Substitutions in an antibody against PqqA binding protein

The target was PqqA binding protein from Hyphomicrobiales: MSGEAPPLSPAVVPRLPRGVRFSRDEARGRFVLLAPERILEPDEIAVEILRRIDGEATLGEIVDQLARDFAAPREEVAADVEEFLRGLNEKGMIEL

The starting antibody Fv, numbered sequentially along each chain (H: heavy, L: light, target residues unprefixed), was: VH: QVQLQESGPGLVKPSQTLSLTCTVSAYDDDDYYTWNWIRQHPGKGLEWIGYIDDEGNTKYNPSLKSRVTISRDTSKNQFSLKLSSVTAADTAVYYCARKYGEGPFSSWGQGTTLTVSS VL: DIQMTQSPSSLSASVGDRVTITCRASQNIDIDLAWYQQKPGKVPKPLIYSADILKSGVPSRFSGSGSGTDFTLTISSLQPEDVATYFCHQSYSLPWTFGAGTKLELK

The predicted pose of the binder on its target:
């Protein structure tokens, strides 16, 4: 067990913090994550995670949905989603 | 999770002002939420009335704009609808609902029936 | 205003049938389309948002597809509890608008 942060609870409900928006740039046909001082263009996998952040779905439910929808091993999806959400959380772009 | 509850009169006379209040239980004043009023006429579909956001900004359906006011009471976890000069055409079930960003209306009140007597 | 035209307005189907309901927007709404289920005497319940994202807790027999102007809700194998009226809703442009609904009944 590393000395880093403990695993995220599957019951956590991710939310975008004040001033952060996930929206579609229709003119360019891509999604953007907007924050007060920066704009991020999430990659294709990140977009699918962010599209499922609806203020009510738990981490466990998001992982279940992604594993089903992409026919991918749940343990691999869980690891990828958790890594992504922790990265955003460190940037102040998601609340966990 | 969050619970919304409408309250107000069940019967209003023509030309009066309808006043409804939505009480929000587990309040979470996130700026990505909009707090909406939606109505459903007998035998017709759903009509979005308008919303208020966490900063107090409002948007209204243009078909009702001159008659509708939505406001919030930050101290009571409430937001309200006033609809002036009601007619029989305003008879409907009125719902309050919360929407998160580009997601759906995921939390709804039970609805309250308004009848405008002629 | 963006008009949302649903078809059919009503249909009857048997348990186990594949059911398809369509919704057409009068102009491009990208993927800003949600589907709601309303059972008699109940409040509307979201099923699908962003055209194809299943709301958590909704059975996987429900699915959505489409973009632009033409959208579809599919129930892969109808169950008795799926008797309801189904509404589409666009959140692309204010005022947000609903379709008139599709009433689904058991045969």
């Amino acid at each position: 067990m590393s000395g880093e942060a403990p695993p995220l609870s599957p019951a956590v409900v991710p939310r975008l913090p004040r001033g952060v928006r996930f929206s579609r740039d229709e003119a360019r046909g891509r999604f953007v994550l907007l924050a007060p001082e920066r704009i991020l263009e999430p990659d294709e996998i990140a977009v699918e995670i962010l599209r499922r952040i609806d203020g009510e779905a738990t981490l466990g439910e998001i992982v279940d949905q992604l594993a089903r929808d992409f026919a991918a091993p749940r343990e691999e999806v869980a690891a990828d989603v958790e890594e992504f959400l922790r990265g955003l959380n460190e940037k102040g772009m998601i609340e966990l | 999770q969050v619970q919304l509850q409408e309250s107000g009169p069940g019967l209003v006379k023509p030309s009066q002002t309808l006043s409804l209040t939505c009480t929000v239980s587990a309040y979470d004043d996130d700026d990505y939420y909009t707090w909406n009023w939606i109505r459903q006429h007998p035998g017709k579909g759903l009509e979005w009335i308008g919303y208020i956001d966490d900063e107090g900004n409002t948007k209204y359906n243009p078909s009702l704009k001159s008659r509708v006011t939505i406001s919030r009471d930050t101290s009571k976890n409430q937001f309200s609808l006033k609809l002036s000069s009601v007619t029989a055409a305003d008879t409907a079930v009125y719902y309050c609902a919360r929407k998160y960003g580009e997601g759906p209306f995921s939390s709804w009140g039970q609805g309250t029936t308004l009848t405008v007597s002629s | 205003d963006i008009q949302m035209t649903q078809s059919p307005s009503s249909l009857s189907a048997s348990v186990g049938d594949r059911v398809t309901i369509t919704c057409r927007a009068s102009q491009n709404i990208d993927i800003d389309l949600a589907w709601y289920q309303q059972k008699p005497g109940k409040v509307p319940k979201p099923l699908i948002y962003s055209a194809d994202i299943l709301k958590s807790g909704v059975p996987s027999r429900f699915s959505g597809s489409g973009s632009g102007t033409d959208f579809t809700l599919t129930i892969s194998s109808l169950q008795p509890e799926d008797v309801a009226t189904y509404f589409c809703h666009q959140s692309y442009s204010l005022p947000w608008t609903f379709g008139a609904g599709t009433k689904l009944e058991l045969k």

All structures and changes in binding were computational predictions, not measurements.

Round 1 put tyrosine in place of H:Asp31, lysine in place of H:Arg98 and arginine in place of H:Ser106. Predicted affinity turned out lower. Tyrosine traded a salt bridge with the target's Arg18 for contact with Glu95, and lysine lost the bridge to Glu56. The new arginine paired with Asp54 and Glu56, apparently without making up the difference. The starting design remained the parent, the best so far and the basis for further substitutions.

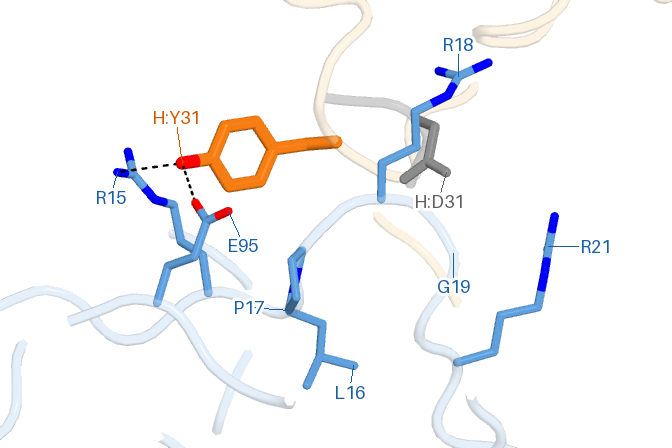
Tyrosine (orange) in place of H:Asp31 (gray), with target residues including Arg18 and Glu95 in blue. Each close-up shows one of several predicted models, with close polar atoms joined by dashes; only those that persist from model to model count as bonds in the text.

In round 2, the binder with leucine in place of H:Asp31 was expected to bind less avidly than the parent. Leucine rested against Arg15 and hydrogen-bonded to Arg18 through its backbone, but could not keep the salt bridge. H:Tyr32 also slipped off Leu16, so the new packing seemingly did not repay the losses here.

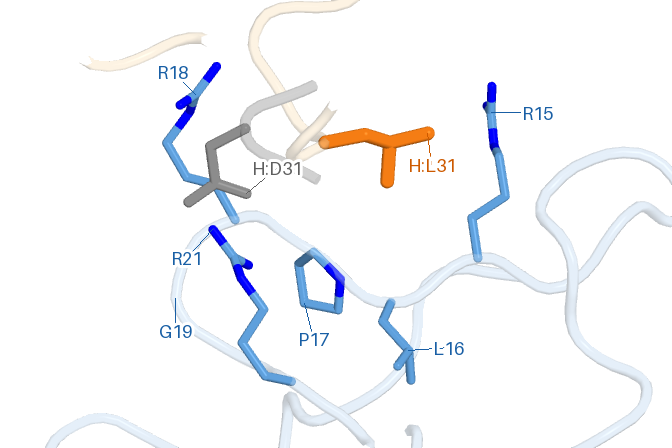
Leucine in place of H:Asp31, near Arg15, Leu16 and Arg18.

Round 3 combined glutamate in place of H:Asp29, serine in place of L:Asp30 and arginine in place of L:Tyr49. For this set, modelled binding was much lower. The backbone hydrogen bond from H:29 to Arg18 disappeared, and serine offered Arg24 a hydrogen bond instead of a salt bridge. Arginine kept the tyrosine's bond to the Arg51 backbone but lost its hold on Asp54.

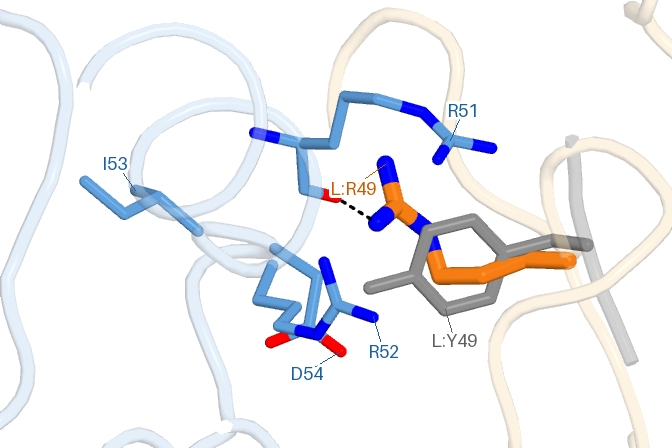
Arginine in place of L:Tyr49, near Arg51 and Asp54.

With aspartate in place of L:Ser56 in round 4, predicted binding was far worse. Serine had lain against Glu61 and hydrogen-bonded to it. The new complex could not be modelled reliably, so repulsion between the two carboxylates was only a plausible explanation.

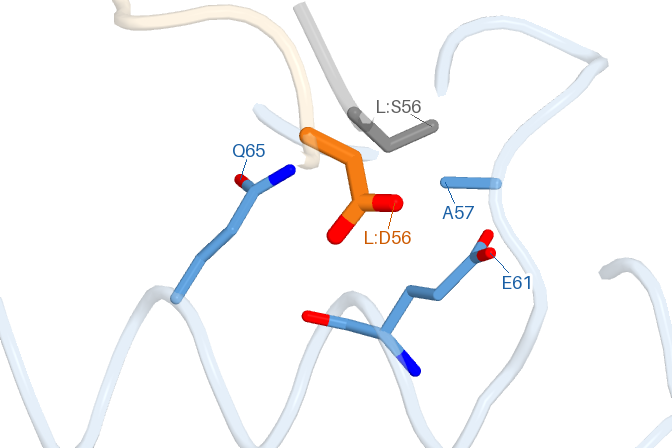
Aspartate in place of L:Ser56, near Glu61 and Gln65.

Round 5 introduced serine in place of both L:Asp30 and L:Tyr49, histidine in place of L:Asp52 and asparagine in place of L:Tyr92. Afterwards, the binder showed a large computed loss in affinity relative to the parent. These positions gave up salt bridges to Arg24 and Arg51 and ring packing against Asp54 and Glu26. Their replacements at most grazed the target, although L:Asp32 picked up Arg24.

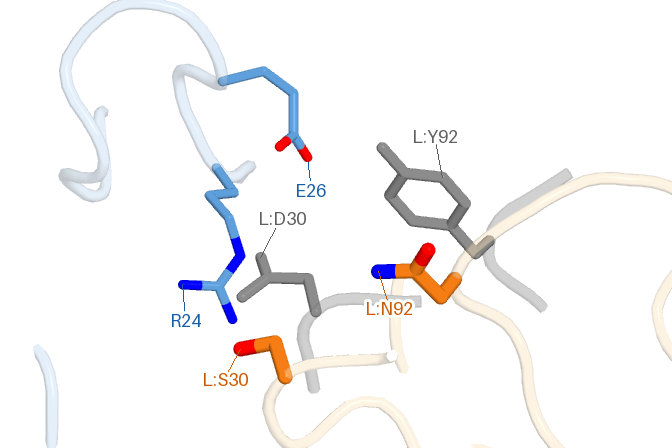
Serine in place of L:Asp30 and asparagine in place of L:Tyr92, near Arg24 and Glu26.

In round 6, predicted affinity with asparagine in place of H:Arg98 turned out lower. The shorter, neutral side chain could not reproduce arginine's salt bridge with Glu56. H:Asp31 also switched from Arg18 to Arg15, suggesting that the effect spread beyond the substituted position.

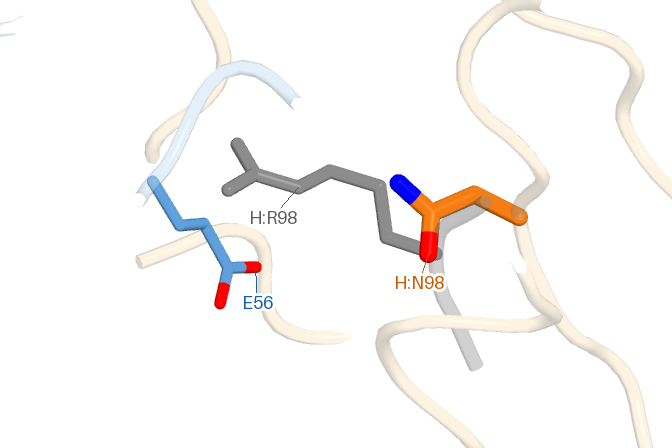
Asparagine in place of H:Arg98, near Glu56.

Round 7 tried phenylalanine in place of H:Asp28, serine in place of H:Asp29 and lysine in place of H:Ser106. This binder was expected to bind much less avidly than the parent. Lysine formed a salt bridge with Asp54, but L:Tyr49 lost its hydrogen bond to that residue. In the first heavy-chain loop, neither replacement preserved the aspartates' contacts with Arg15 and Arg18.

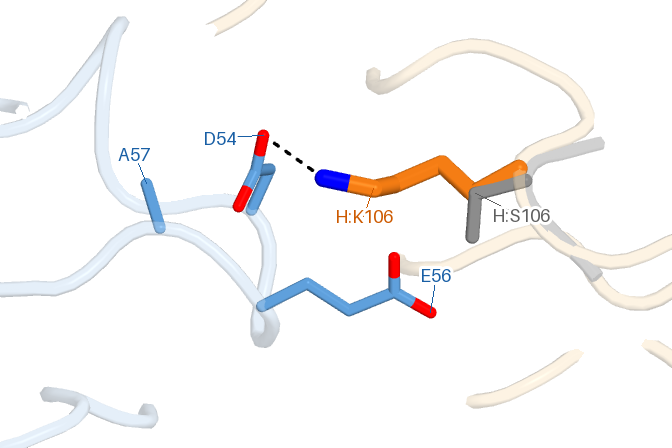
Lysine in place of H:Ser106, near Asp54 and Glu56.

Round 8 brought leucine in place of H:Asp31, histidine in place of H:Tyr100, arginine in place of L:Asp32 and tyrosine in place of L:Trp96. For this combination, modelled binding was higher, and it became the parent. Histidine, in the third heavy-chain loop, kept tyrosine's bond to the Leu16 backbone and its packing against Asp54 and Gly55, while also nestling against Arg15 and Leu16. Leucine met Arg15 and Glu95, whereas the light-chain newcomers made little or no contact. Since leucine alone had fared worse, its partners presumably mattered, perhaps the compact histidine most, but none was tested separately.

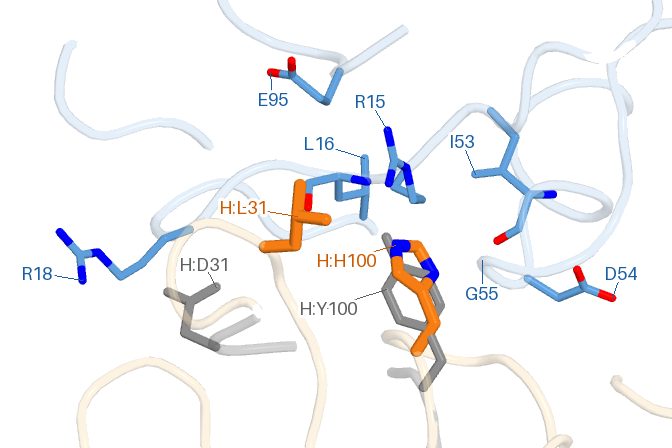
Histidine in place of H:Tyr100 and leucine in place of H:Asp31, near Arg15, Leu16, Asp54 and Glu95.

With alanine in place of L:Lys55 in round 9, predicted binding was worse. Lysine had leaned on Asp54 and formed a salt bridge with it. Alanine made no lasting contact, probably because it had neither the reach nor the charge for this acidic patch.

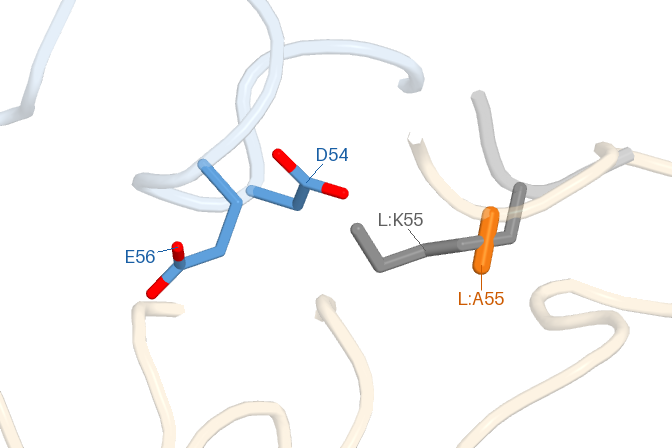
Alanine in place of L:Lys55, near Asp54 and Glu56.

Round 10 put tyrosine in place of L:Asp30, tryptophan in place of L:Ile31 and the original aspartate in place of L:Arg32. After these substitutions, the binder showed a computed gain in affinity and became the parent. Tyrosine lay against Arg24 and Glu26, removing a negative charge that had sat close to Glu26, while L:Asp32 took over the salt bridge to Arg24. Tryptophan covered Phe31 and Arg51, which isoleucine had only brushed. Together, the changes appeared to give this first light-chain loop fuller packing and better-placed charge.

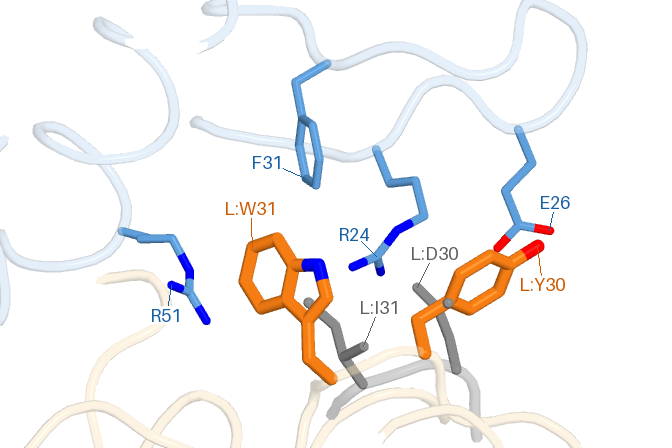
Tryptophan in place of L:Ile31 and tyrosine in place of L:Asp30, near Arg24, Glu26, Phe31 and Arg51.

In round 11, predicted affinity with glutamate in place of H:Gly103 turned out far lower. Glycine had just skimmed Asp54, and no dependable structure emerged for the variant. Added bulk, like-charge repulsion or lost backbone flexibility could each have contributed.

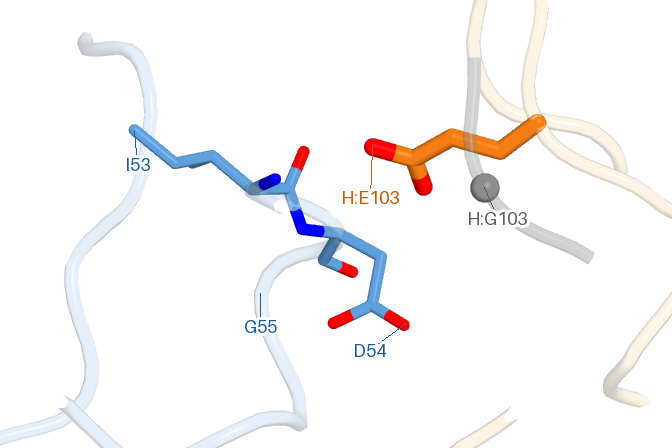
Glutamate in place of H:Gly103, near Ile53, Asp54 and Gly55.

Round 12 used glutamine in place of H:His100, glycine in place of L:Tyr30 and asparagine in place of L:Trp31. This binder was expected to bind far less avidly than the parent. Glutamine still touched Arg15 and Leu16 and hydrogen-bonded to the target backbone, but no longer packed against Asp54. The small light-chain residues surrendered the aromatic packing on Arg24, Glu26, Phe31 and Arg51, a likely part of the cost.

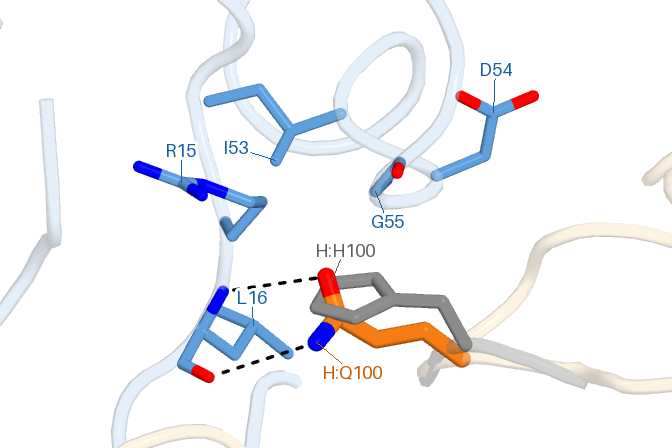
Glutamine in place of H:His100, near Arg15, Leu16, Asp54 and Gly55.

Round 13 put phenylalanine in place of H:Leu31, L:Tyr30 and L:Tyr49, and proline in place of H:Gly103. For these substitutions, modelled binding was much lower. The complex was too uncertain for its contacts to explain why. Chemically, L:49 lost the hydroxyl available for bonding to Asp54 and the Arg52 backbone, and proline may have distorted its loop.

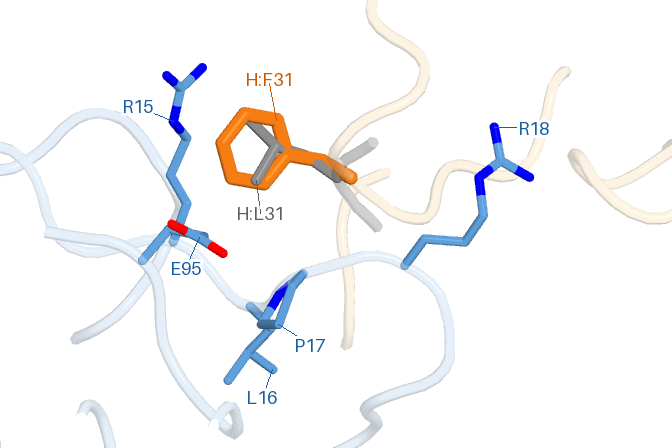
Phenylalanine in place of H:Leu31, near Arg15 and Glu95.

Round 14 tested arginine in place of L:Tyr49 alone. Under this substitution, predicted binding was far worse. Arginine bonded to the backbones of Arg51 and Arg52 and formed a salt bridge with Asp54, so the contacts did not account for the drop. This framework position may have needed a rigid ring more than an opposing charge.

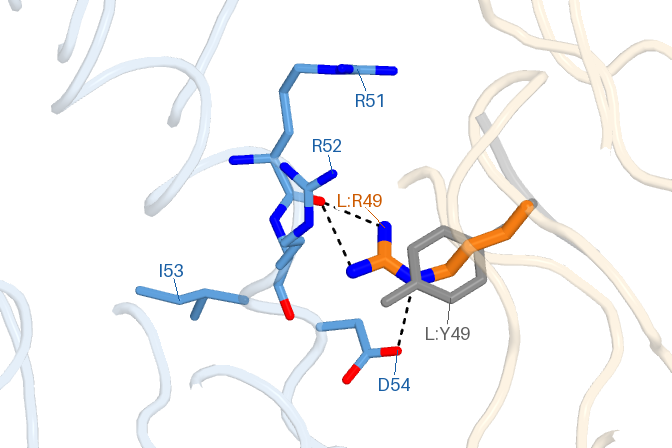
Arginine in place of L:Tyr49, near Arg51, Arg52 and Asp54.

After round 15 put asparagine in place of H:Glu102, the binder showed a computed gain in affinity over the parent, and the substitution was kept. Glutamate had hardly reached Phe22, whereas asparagine hydrogen-bonded to its backbone. An amide can donate as well as accept hydrogen bonds, which plausibly suited this strand better.

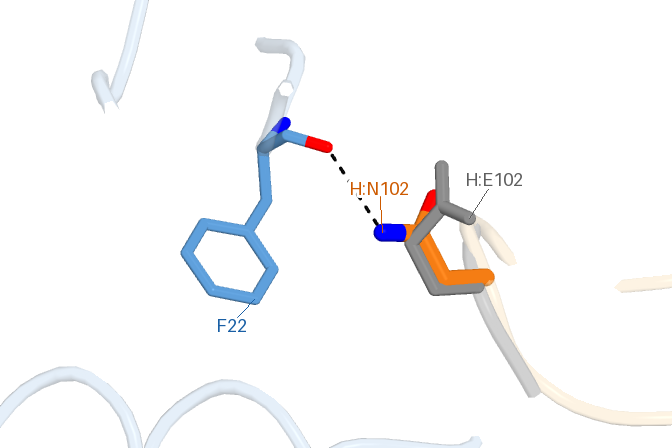
Asparagine in place of H:Glu102, near Phe22.

The best design carried forward rounds 8, 10 and 15, and was predicted to bind far better than the starting antibody: VH: QVQLQESGPGLVKPSQTLSLTCTVSAYDDDLYYTWNWIRQHPGKGLEWIGYIDDEGNTKYNPSLKSRVTISRDTSKNQFSLKLSSVTAADTAVYYCARKHGNGPFSSWGQGTTLTVSS VL: DIQMTQSPSSLSASVGDRVTITCRASQNIYWDLAWYQQKPGKVPKPLIYSADILKSGVPSRFSGSGSGTDFTLTISSLQPEDVATYFCHQSYSLPYTFGAGTKLELK

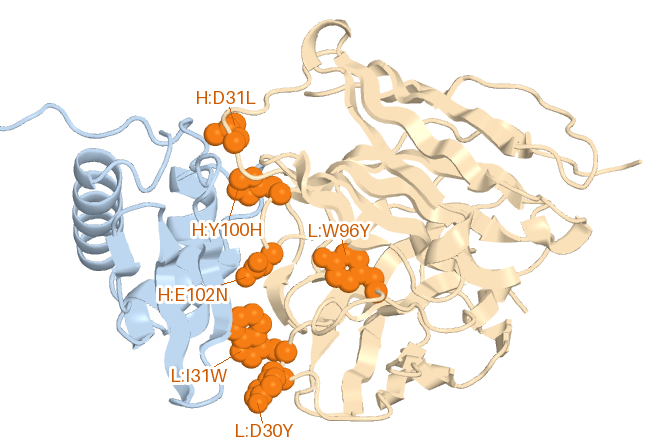
The final complex, with the target pale blue, the binder pale orange and side chains that differ from the start as orange spheres.

Overall, the predictions favored aromatic packing beside carefully placed charges. On the light chain, this meant tyrosine at L:30, tryptophan at L:31 and aspartate at L:32 as a group facing Arg24, Glu26, Phe31 and Arg51. The acidic surface around Asp54 and Glu61 was best served by tyrosine at L:49, lysine at L:55 and a small, neutral serine at L:56. On the heavy chain, they favored backbone hydrogen bonds from histidine at H:100 and asparagine at H:102, with glycine retained at H:103 and arginine at H:98. Acidic residues at H:29 and H:53 to H:55 met Arg18 and Arg21 in the final model, while leucine at H:31 succeeded only in combination. The predictions argued against acids at L:56 or H:103, against shrinking the light-chain aromatics, and against exchanging L:Tyr49 for arginine, even when that offered a new salt bridge.